Designing an antibody Fv against a Mesorhizobium DUF982 protein

The target is a DUF982 domain-containing protein from an unclassified Mesorhizobium.

Target sequence: MQNPKFAPPVTVRASTDGTQTVISDIYQCSSFLLRNWPGKRGPAHRAALQACHDASADKKPVSSVRRAFAVAAREAGILVGQ

Starting Fv, with the heavy and light chains each numbered sequentially: VH: QVQLQESGPGLVKPSETLSLTCTVSGGSVNNFMLLWGWIRQPPGKGLEWIGSIYALGISDYNPSLKSRVTISVDTSKNQFSLKMNSMTAADTAVYYCARGNLEYFSDDSDGNGPPFDYWGQGTLVTVSS VL: QSALTQPPSVSGAPGQRVAISCTGSSANSRLGQAVHWYQQLPRTAPKLLIYGNSKRPSGVPDRFSGSQSGTSASLVITGLQPEDEADYFCQSLLGSTREAVFGTGTKVTVL

A model of the two together, with the target as the first chain:
């Protein structure tokens, strides 16, 4: 699967030691949403997963995935610098 | 109604590779809210998680098995599969495929481990000379 | 792989209450993640019985209940019925390894 890139990447802060994670593509985005999510899975989380899935099928631009992920990260309180 | 069915050989020789397939009906393997898992149970013993695969090919494996296990998805056939190399007698077990469902976490305070809500009937794999 | 510890067996007469514990033994086995419970009737596949510590899927009778506190989870069956004779497994996720881990299993016998 091709990895369209976020422009710019989205940085999030993993909860425990303040370590920052840079999310640069749809695969990293989907992996973080599925495996590393540090809180509630609200509507923004689902929307971001849907966006990752749709973009991987070329149904949405990567810019819409970045936007949805940033909204989910803000909802969870983990967004850095946005 | 979602149904899962395992298929593959019931007998495998030592050192050979096990190849099992799970056919999904009543739903799509290509769903962003689902994960697809393999679990085994040696006769008369407990359940052991082998691994799971998520959307976009993201996967997690039991660390004790990771070096010899691969799980993959074939969306065109609506199937997911298990390959396990270097089989030994200790690998004799009933092998189950199962569906994990993130929908169970819609107001989740409990982390990243969804339940397995549908299981196949299981298939016995015997490793014998 | 670490397992969650359960008693090997419990028993009760019809109508009685039984409880099954599920405990982590170390930081790798802590129950900080959701605990799910599965019922496995003889010679059948497991079925989801309780998810998210205490929630019942549709079709599961309310005599099955679950709870979680600290490093321990519990499944309680009240009004025990003969059809409840089965093996019961807890399951959780180890946060550090993303590893799904099942309990050792408990056989419930109805006397």
């Amino acid at each position: 699967m091709q990895n369209p890139k976020f422009a710019p990447p989205v940085t999030v802060r993993a909860s425990t030691d303040g370590t920052q994670t840079v999310i640069s593509d749809i695969y990293q985005c989907s992996s973080f949403l599925l495996r590393n999510w540090p809180g509630k899975r609200g509507p923004a989380h689902r929307a971001a997963l849907q966006a990752c899935h749709d973009a991987s099928a070329d149904k949405k631009p990567v810019s819409s995935v970045r936007r949805a992920f940033a909204v989910a990260a803000r909802e969870a309180g983990i967004l850095v610098g946005q | 109604q979602v149904q899962l069915q395992e298929s593959g050989p019931g007998l495998v020789k030592p050192s050979e590779t096990l190849s099992l397939t799970c056919t999904v009906s009543g739903g799509s393997v290509n769903n962003f809210m689902l994960l697809w898992g393999w679990i085994r149970q040696p006769p008369g013993k407990g359940l052991e998680w082998i691994g799971s695969i998520y959307a976009l090919g993201i996967s997690d494996y039991n660390p004790s098995l990771k070096s010899r296990v691969t799980i993959s998805v074939d969306t065109s056939k609506n199937q997911f599969s298990l390959k396990m190399n270097s089989m030994t007698a200790a690998d004799t077990a009933v092998y189950y495929c199962a569906r994990g469902n993130l929908e169970y976490f819609s107001d989740d305070s409990d982390g990243n481990g969804p339940p397995f809500d549908y299981w196949g009937q299981g298939t016995l794999v015997t490793v014998s000379s | 792989q670490s397992a969650l510890t359960q008693p090997p067996s419990v028993s009760g007469a019809p109508g009685q209450r039984v409880a099954i514990s599920c405990t982590g033994s170390s930081a790798n086995s802590r129950l900080g993640q959701a605990v799910h419970w599965y019922q496995q009737l003889p010679r059948t596949a497991p079925k989801l019985l309780i998810y998210g510590n205490s929630k019942r899927p549709s079709g599961v009778p309310d005599r099955f209940s679950g709870s979680q506190s600290g490093t321990s989870a519990s499944l309680v069956i009240t009004g025990l019925q003969p059809e409840d004779e089965a093996d019961y497994f807890c399951q959780s996720l180890l946060g550090s390894t993303r590893e799904a881990v099942f309990g050792t299993g408990t056989k419930v016998t109805v006397l």

All structures and effects on binding here are computed, so they are plausible estimates rather than measurements.

1. Following heavy Y54->F + I58->F, how does binding compare with that of the starting design, our first reference? Prediction: It is weaker. Heavy F54 still lies against target L34, and heavy F58 covers target Y27, S30, S31 and L34, but both give up the packing their predecessors made on target R35. The missing hydroxyl or the bulkier ring at 58 could be responsible. Neither swap is kept.

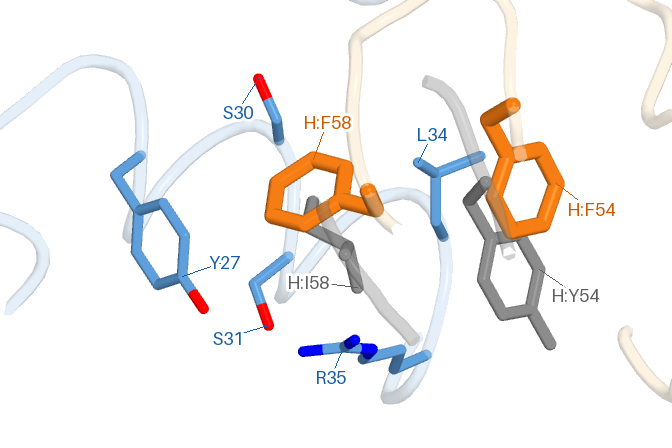
Heavy Y54->F + I58->F beside target Y27, S30, S31, L34 and R35, with old side chains gray, new ones orange and target residues blue. Dashes in these pictures mark polar contacts in a single prediction; the text goes by what most predictions agree on, which may be fewer bonds.

2. What happens to binding when the binder carries heavy L102->V + G111->N? Prediction: It probably deteriorates, so the reference stays. Heavy 102 only grazes the target with either side chain. Heavy N111 lacks the glycine's backbone hydrogen bond to target R41, and the bonds from heavy N112 to target R41 and heavy N30 to target H53 also go. Together these CDR-H3 swaps may disturb how the binder sits.

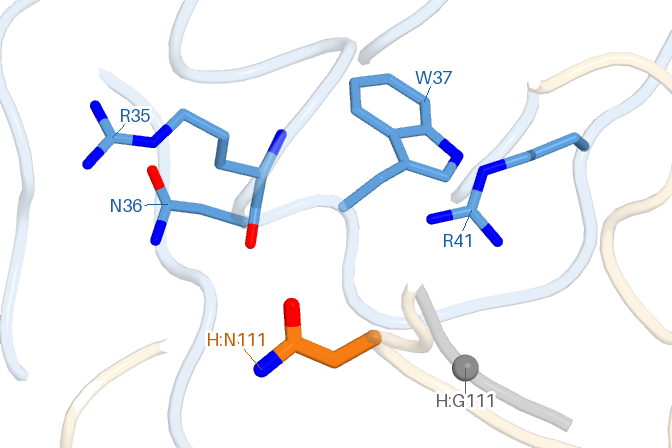
Heavy G111->N with target R35, N36, W37 and R41.

3. Does the binder bind the target better with heavy D108->F? Prediction: No, about the same. The aspartate only brushes target K40, and the ring stays just as loosely associated with the target loop from G39 to R41. Such a peripheral position seems to gain little from either charge or bulk. The swap is set aside.

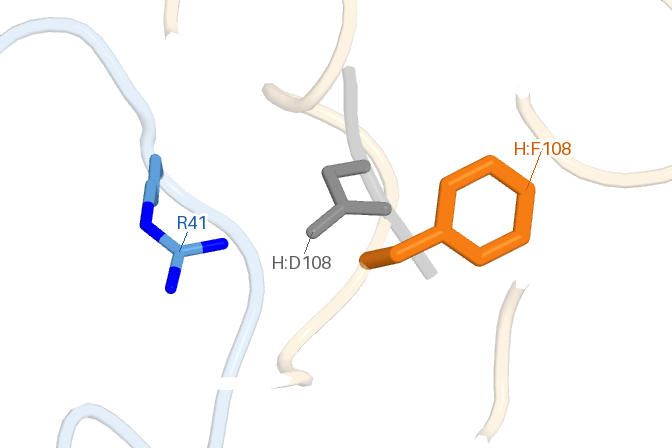
Heavy D108->F near target R41.

4. After heavy N30->D, how does the binder compare with the reference? Prediction: It binds comparably. Aspartate has nearly the shape of asparagine and preserves the hydrogen bond from CDR-H1 to target H53. Its added charge brings no evident benefit, and heavy N30 stays.

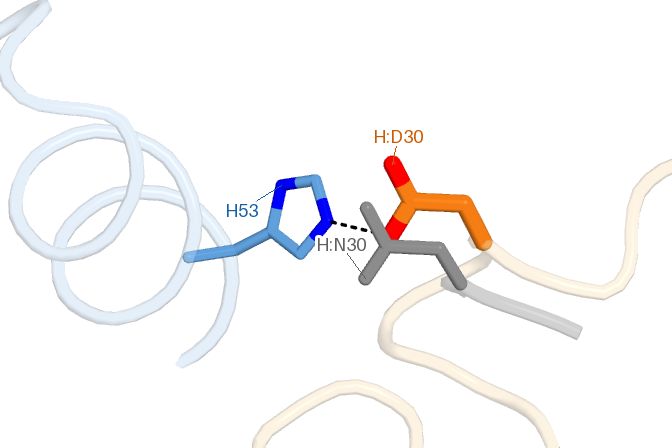
Heavy N30->D next to target H53.

5. What does heavy D60->E do to binding? Prediction: Binding probably weakens. Both acids rest against target R35 and form a salt bridge with it, so the contacts do not explain the difference. Glutamate's extra methylene may make the same bridge more costly to hold in place. The reference retains aspartate.

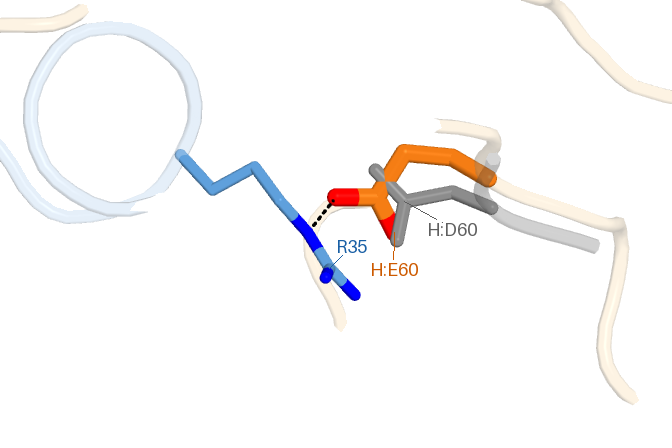
Heavy D60->E beside target R35.

6. Is the target bound better with heavy F105->L? Prediction: Yes, better. Leucine leans on target R41 as phenylalanine did, and its backbone now forms a hydrogen bond to that arginine. The smaller nonpolar side chain plausibly lets the CDR-H3 main chain settle against the target loop. This variant becomes the reference.

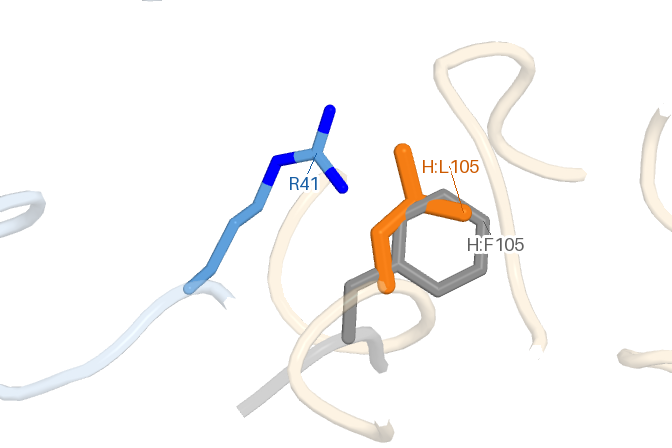
Heavy F105->L with target R41.

7. Following heavy S109->P + D110->G + G111->P, how does binding compare with the reference? Prediction: It is worse. Heavy 109, previously without a stable contact, now meets target P38 and G39, while heavy 110 remains unengaged. Heavy P111 loses the glycine's backbone hydrogen bond to target R41. Two prolines so close together may restrict the loop too much, and the set is dropped.

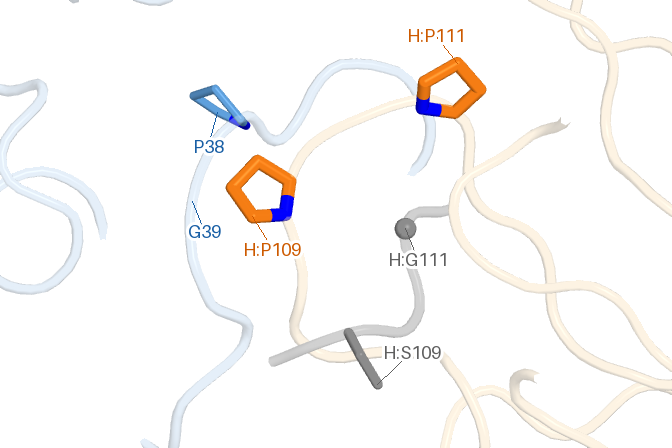
Heavy S109->P + G111->P near target P38 and G39, with the old binder laid onto the new pose.

8. What happens to binding with heavy G111->P alone? Prediction: It probably deteriorates. The backbone bond to target R41 disappears again, along with contacts from heavy N30 to target H53 and heavy D108 to target K40. Proline limits backbone angles and has no amide hydrogen, which likely suits this bend poorly and may account for round 7 as well. The reference is unchanged.

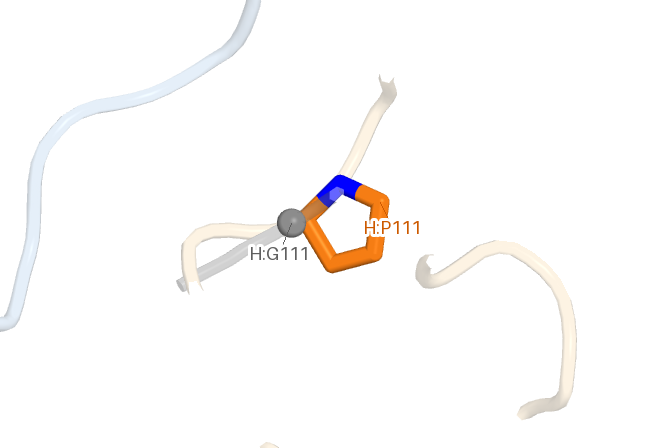
Heavy G111->P, with no target residue close enough to be drawn.

9. Does the binder bind better with heavy A55->I + S109->P + D110->G? Prediction: Yes, better. Heavy G110 gains a main-chain hydrogen bond with the backbone of target G39, although heavy G111 gives up its bond to target R41. Heavy I55 and P109 only skim target H53 and G39, respectively, but heavy L56 spreads onto target S30, L34 and H53. The gain could come from a reshaped CDR-H3, a snugger CDR-H2 or both. All three swaps enter the reference.

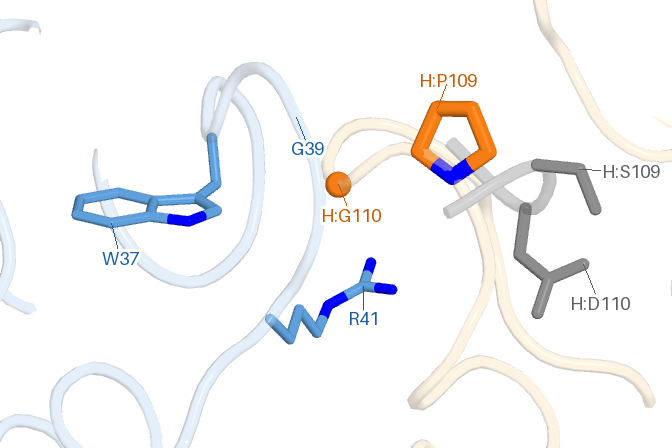
Heavy S109->P + D110->G with target W37, G39 and R41, the old binder superimposed on the new pose.

10. With heavy N30->S + E103->Y, how does the binder compare with the reference? Prediction: It binds worse. Heavy S30 still hydrogen-bonds to target H53, now through its backbone. Heavy Y103 lies against target R46 but cannot replace the glutamate's salt bridge. Losing that charge pair is a likely cause, though the round does not separate the swaps. Both are discarded.

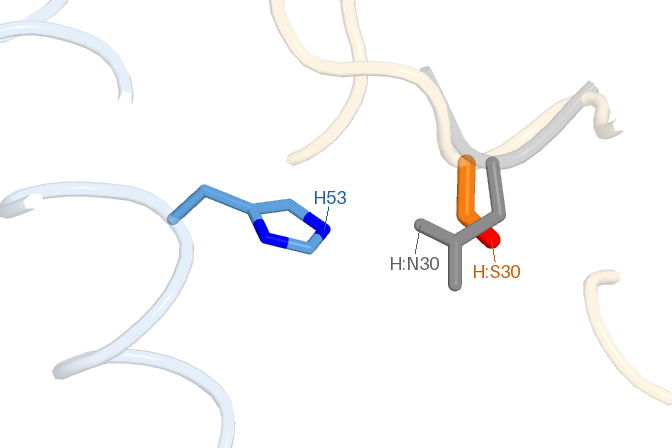
Heavy N30->S beside target H53.

11. What becomes of binding with heavy N30->T + F32->N + D107->W? Prediction: It probably deteriorates sharply. Heavy T30 loses the hydrogen bond to target H53. Where heavy F32 spanned target R46, L49, Q50 and H53, asparagine only rests on L49 and bonds to Q50. Heavy 107 stays at the fringe, near target K40. Releasing target H53 from two positions at once may be the main harm, and nothing carries forward.

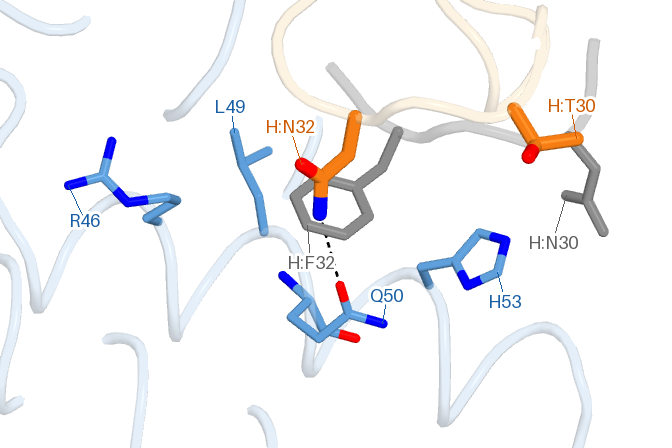
Heavy N30->T + F32->N facing target R46, L49, Q50 and H53.

12. Does heavy I55->L + D108->G + N112->G give better binding? Prediction: No, far worse. Heavy L55 reaches target L34, while its neighbor heavy L56 comes away from target S30, L34 and C52. Heavy G108 loses already faint contacts, and heavy G112 lacks the asparagine's backbone bond to target R41. A rearranged CDR-H2 and a floppier CDR-H3 could both contribute. The reference stands.

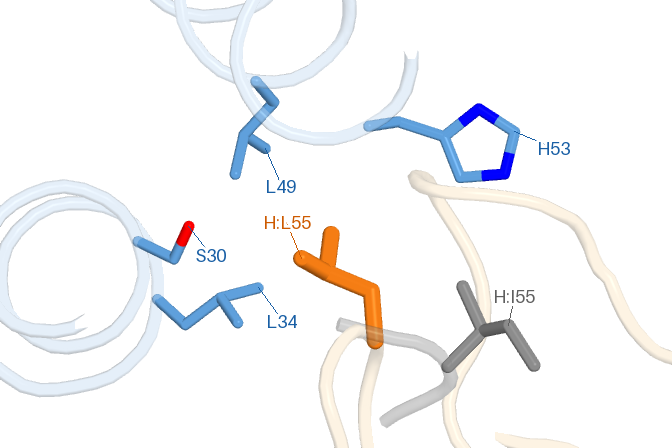
Heavy I55->L among target S30, L34, L49 and H53.

13. Following heavy F32->T + G111->Q, how does binding compare with the reference? Prediction: It is stronger. Heavy T32 keeps the packing on target L49 and H53 while giving up R46 and Q50. The backbone of heavy 111 switches its hydrogen bond from target W37 to R41, heavy S106 also bonds to R41, and heavy P109 settles on target G39 and K40. A closer fit between the loops may be what helps, but neither swap can claim the gain alone. Both join the reference.

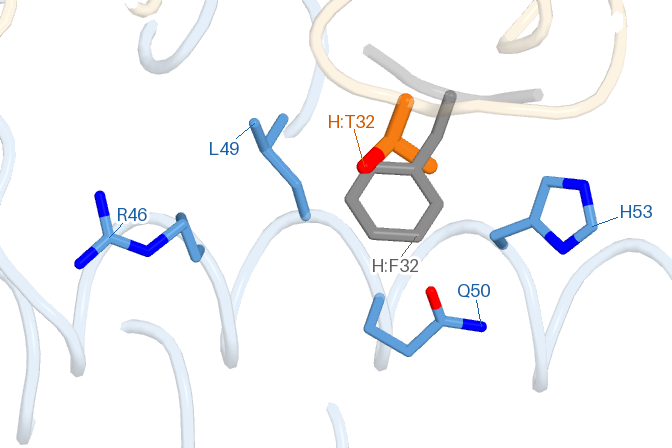
Heavy F32->T with target R46, L49, Q50 and H53.

14. What happens to binding when the binder carries heavy L56->K + L105->I? Prediction: It probably falls steeply, and the pair is rejected. The variant cannot be placed reliably on the target, so its contacts are unknown. In the reference, heavy L56 nestles among target S30, L34, C52 and H53, whereas heavy L105 now hardly reaches target R41. A charge forced into the largely nonpolar site of heavy 56 is the likelier cause, though it is not tested alone.

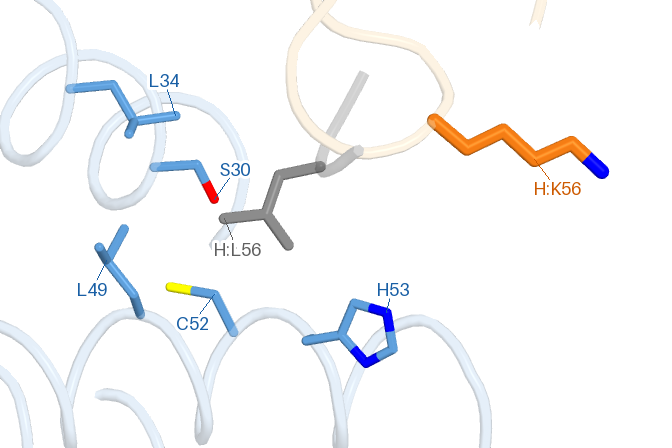
Heavy L56->K with target S30, L34, L49, C52 and H53, the variant laid onto the earlier design's pose.

15. Is binding better with heavy L56->I + light R98->Y? Prediction: No, about the same. Heavy I56 holds target S30, L34 and H53 but misses C52. Light Y98 removes a positive charge from beside target R35, keeps the packing there and adds a hydrogen bond to target N36. The swaps may each be neutral or may offset one another. Neither is adopted.

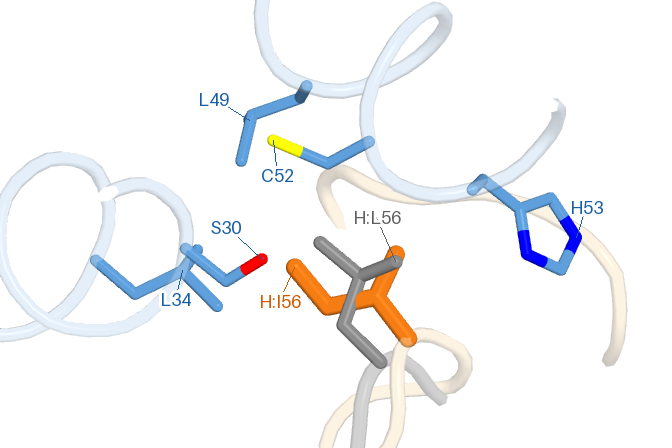
Heavy L56->I among target S30, L34, L49, C52 and H53.

16. After heavy Q111->V, how does the binder compare with the reference? Prediction: It binds comparably. Valine makes the same backbone hydrogen bond to target R41 as glutamine. Taken with the proline in round 8, this suggests that main-chain geometry matters more here than side-chain polarity. Heavy Q111 remains.

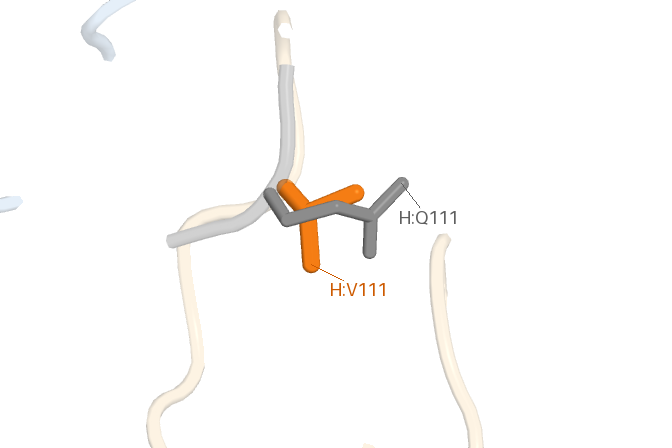
Heavy Q111->V, with no target residue near enough to appear.

17. What does heavy T32->A + I58->F + D107->Q do to binding? Prediction: Binding probably weakens greatly. Heavy A32 meets target Q50 and H53 but loses L49. Heavy F58 gives up target R35, as in round 1, and heavy L56 slips off target S30 and L34. A new backbone bond between heavy Q107 and target R41 apparently cannot make up for the poorer fit on the helices. These swaps are left out.

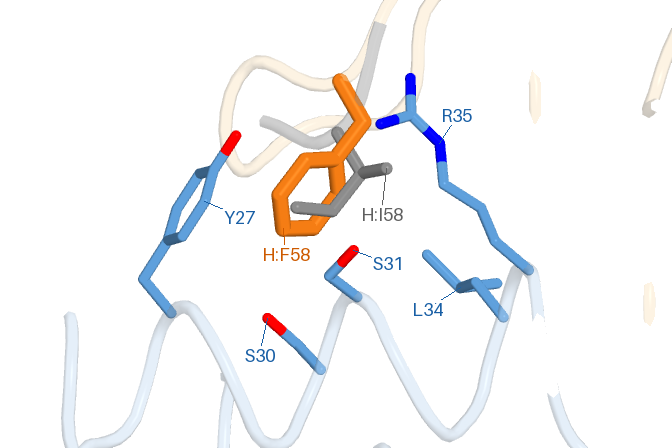
Heavy I58->F against target Y27, S30, S31, L34 and R35.

The best design overall is the reference from round 13, carrying heavy F32->T + A55->I + F105->L + S109->P + D110->G + G111->Q. It is predicted to bind far better than the start, and its interface is modelled with confidence.

Final sequence: VH: QVQLQESGPGLVKPSETLSLTCTVSGGSVNNTMLLWGWIRQPPGKGLEWIGSIYILGISDYNPSLKSRVTISVDTSKNQFSLKMNSMTAADTAVYYCARGNLEYLSDDPGQNGPPFDYWGQGTLVTVSS VL: QSALTQPPSVSGAPGQRVAISCTGSSANSRLGQAVHWYQQLPRTAPKLLIYGNSKRPSGVPDRFSGSQSGTSASLVITGLQPEDEADYFCQSLLGSTREAVFGTGTKVTVL

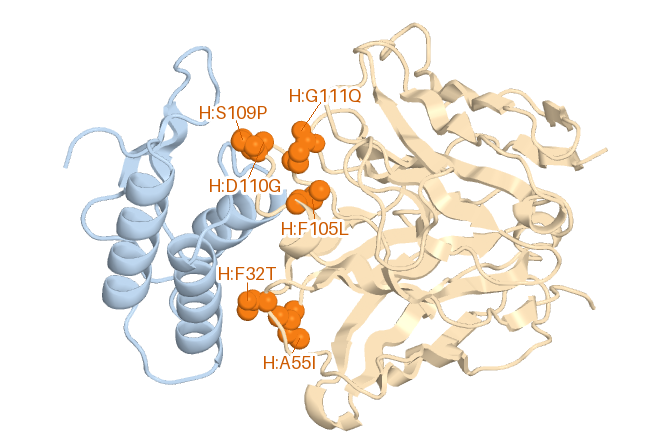
The whole final complex, with the target pale blue, the binder pale orange and side chains that differ from the start as orange spheres.

On the target's helices, the predictions favor aliphatic side chains in CDR-H2: leucine, or perhaps isoleucine, at heavy 56 against target S30, L34 and H53, and isoleucine at heavy 58 reaching from target Y27 to R35. Beside them, heavy 30 suits asparagine or aspartate bonded to target H53, and heavy 32 appears to need a side chain that covers both target L49 and H53, for which threonine is enough. Two target arginines are best met by acids, R35 by the short heavy D60 and R46 by heavy E103.

Along the target loop from W37 to R41, the predictions favor a CDR-H3 that offers backbone hydrogen bonds. Leucine is preferred to phenylalanine at heavy 105, the only gain traced to a single swap. The best design also has proline and glycine at heavy 109 and 110, with heavy N112 bonding to target W37 and R41, while heavy 111 accepts glutamine or valine.

The clearest things to avoid are proline at heavy 111 and glutamate at heavy 60, each predicted to weaken binding by itself. Combined swaps also argue, less directly, against lysine at heavy 56, phenylalanine at heavy 58, asparagine or alanine at heavy 32, glycine at heavy 112 and removal of the acid at heavy 103.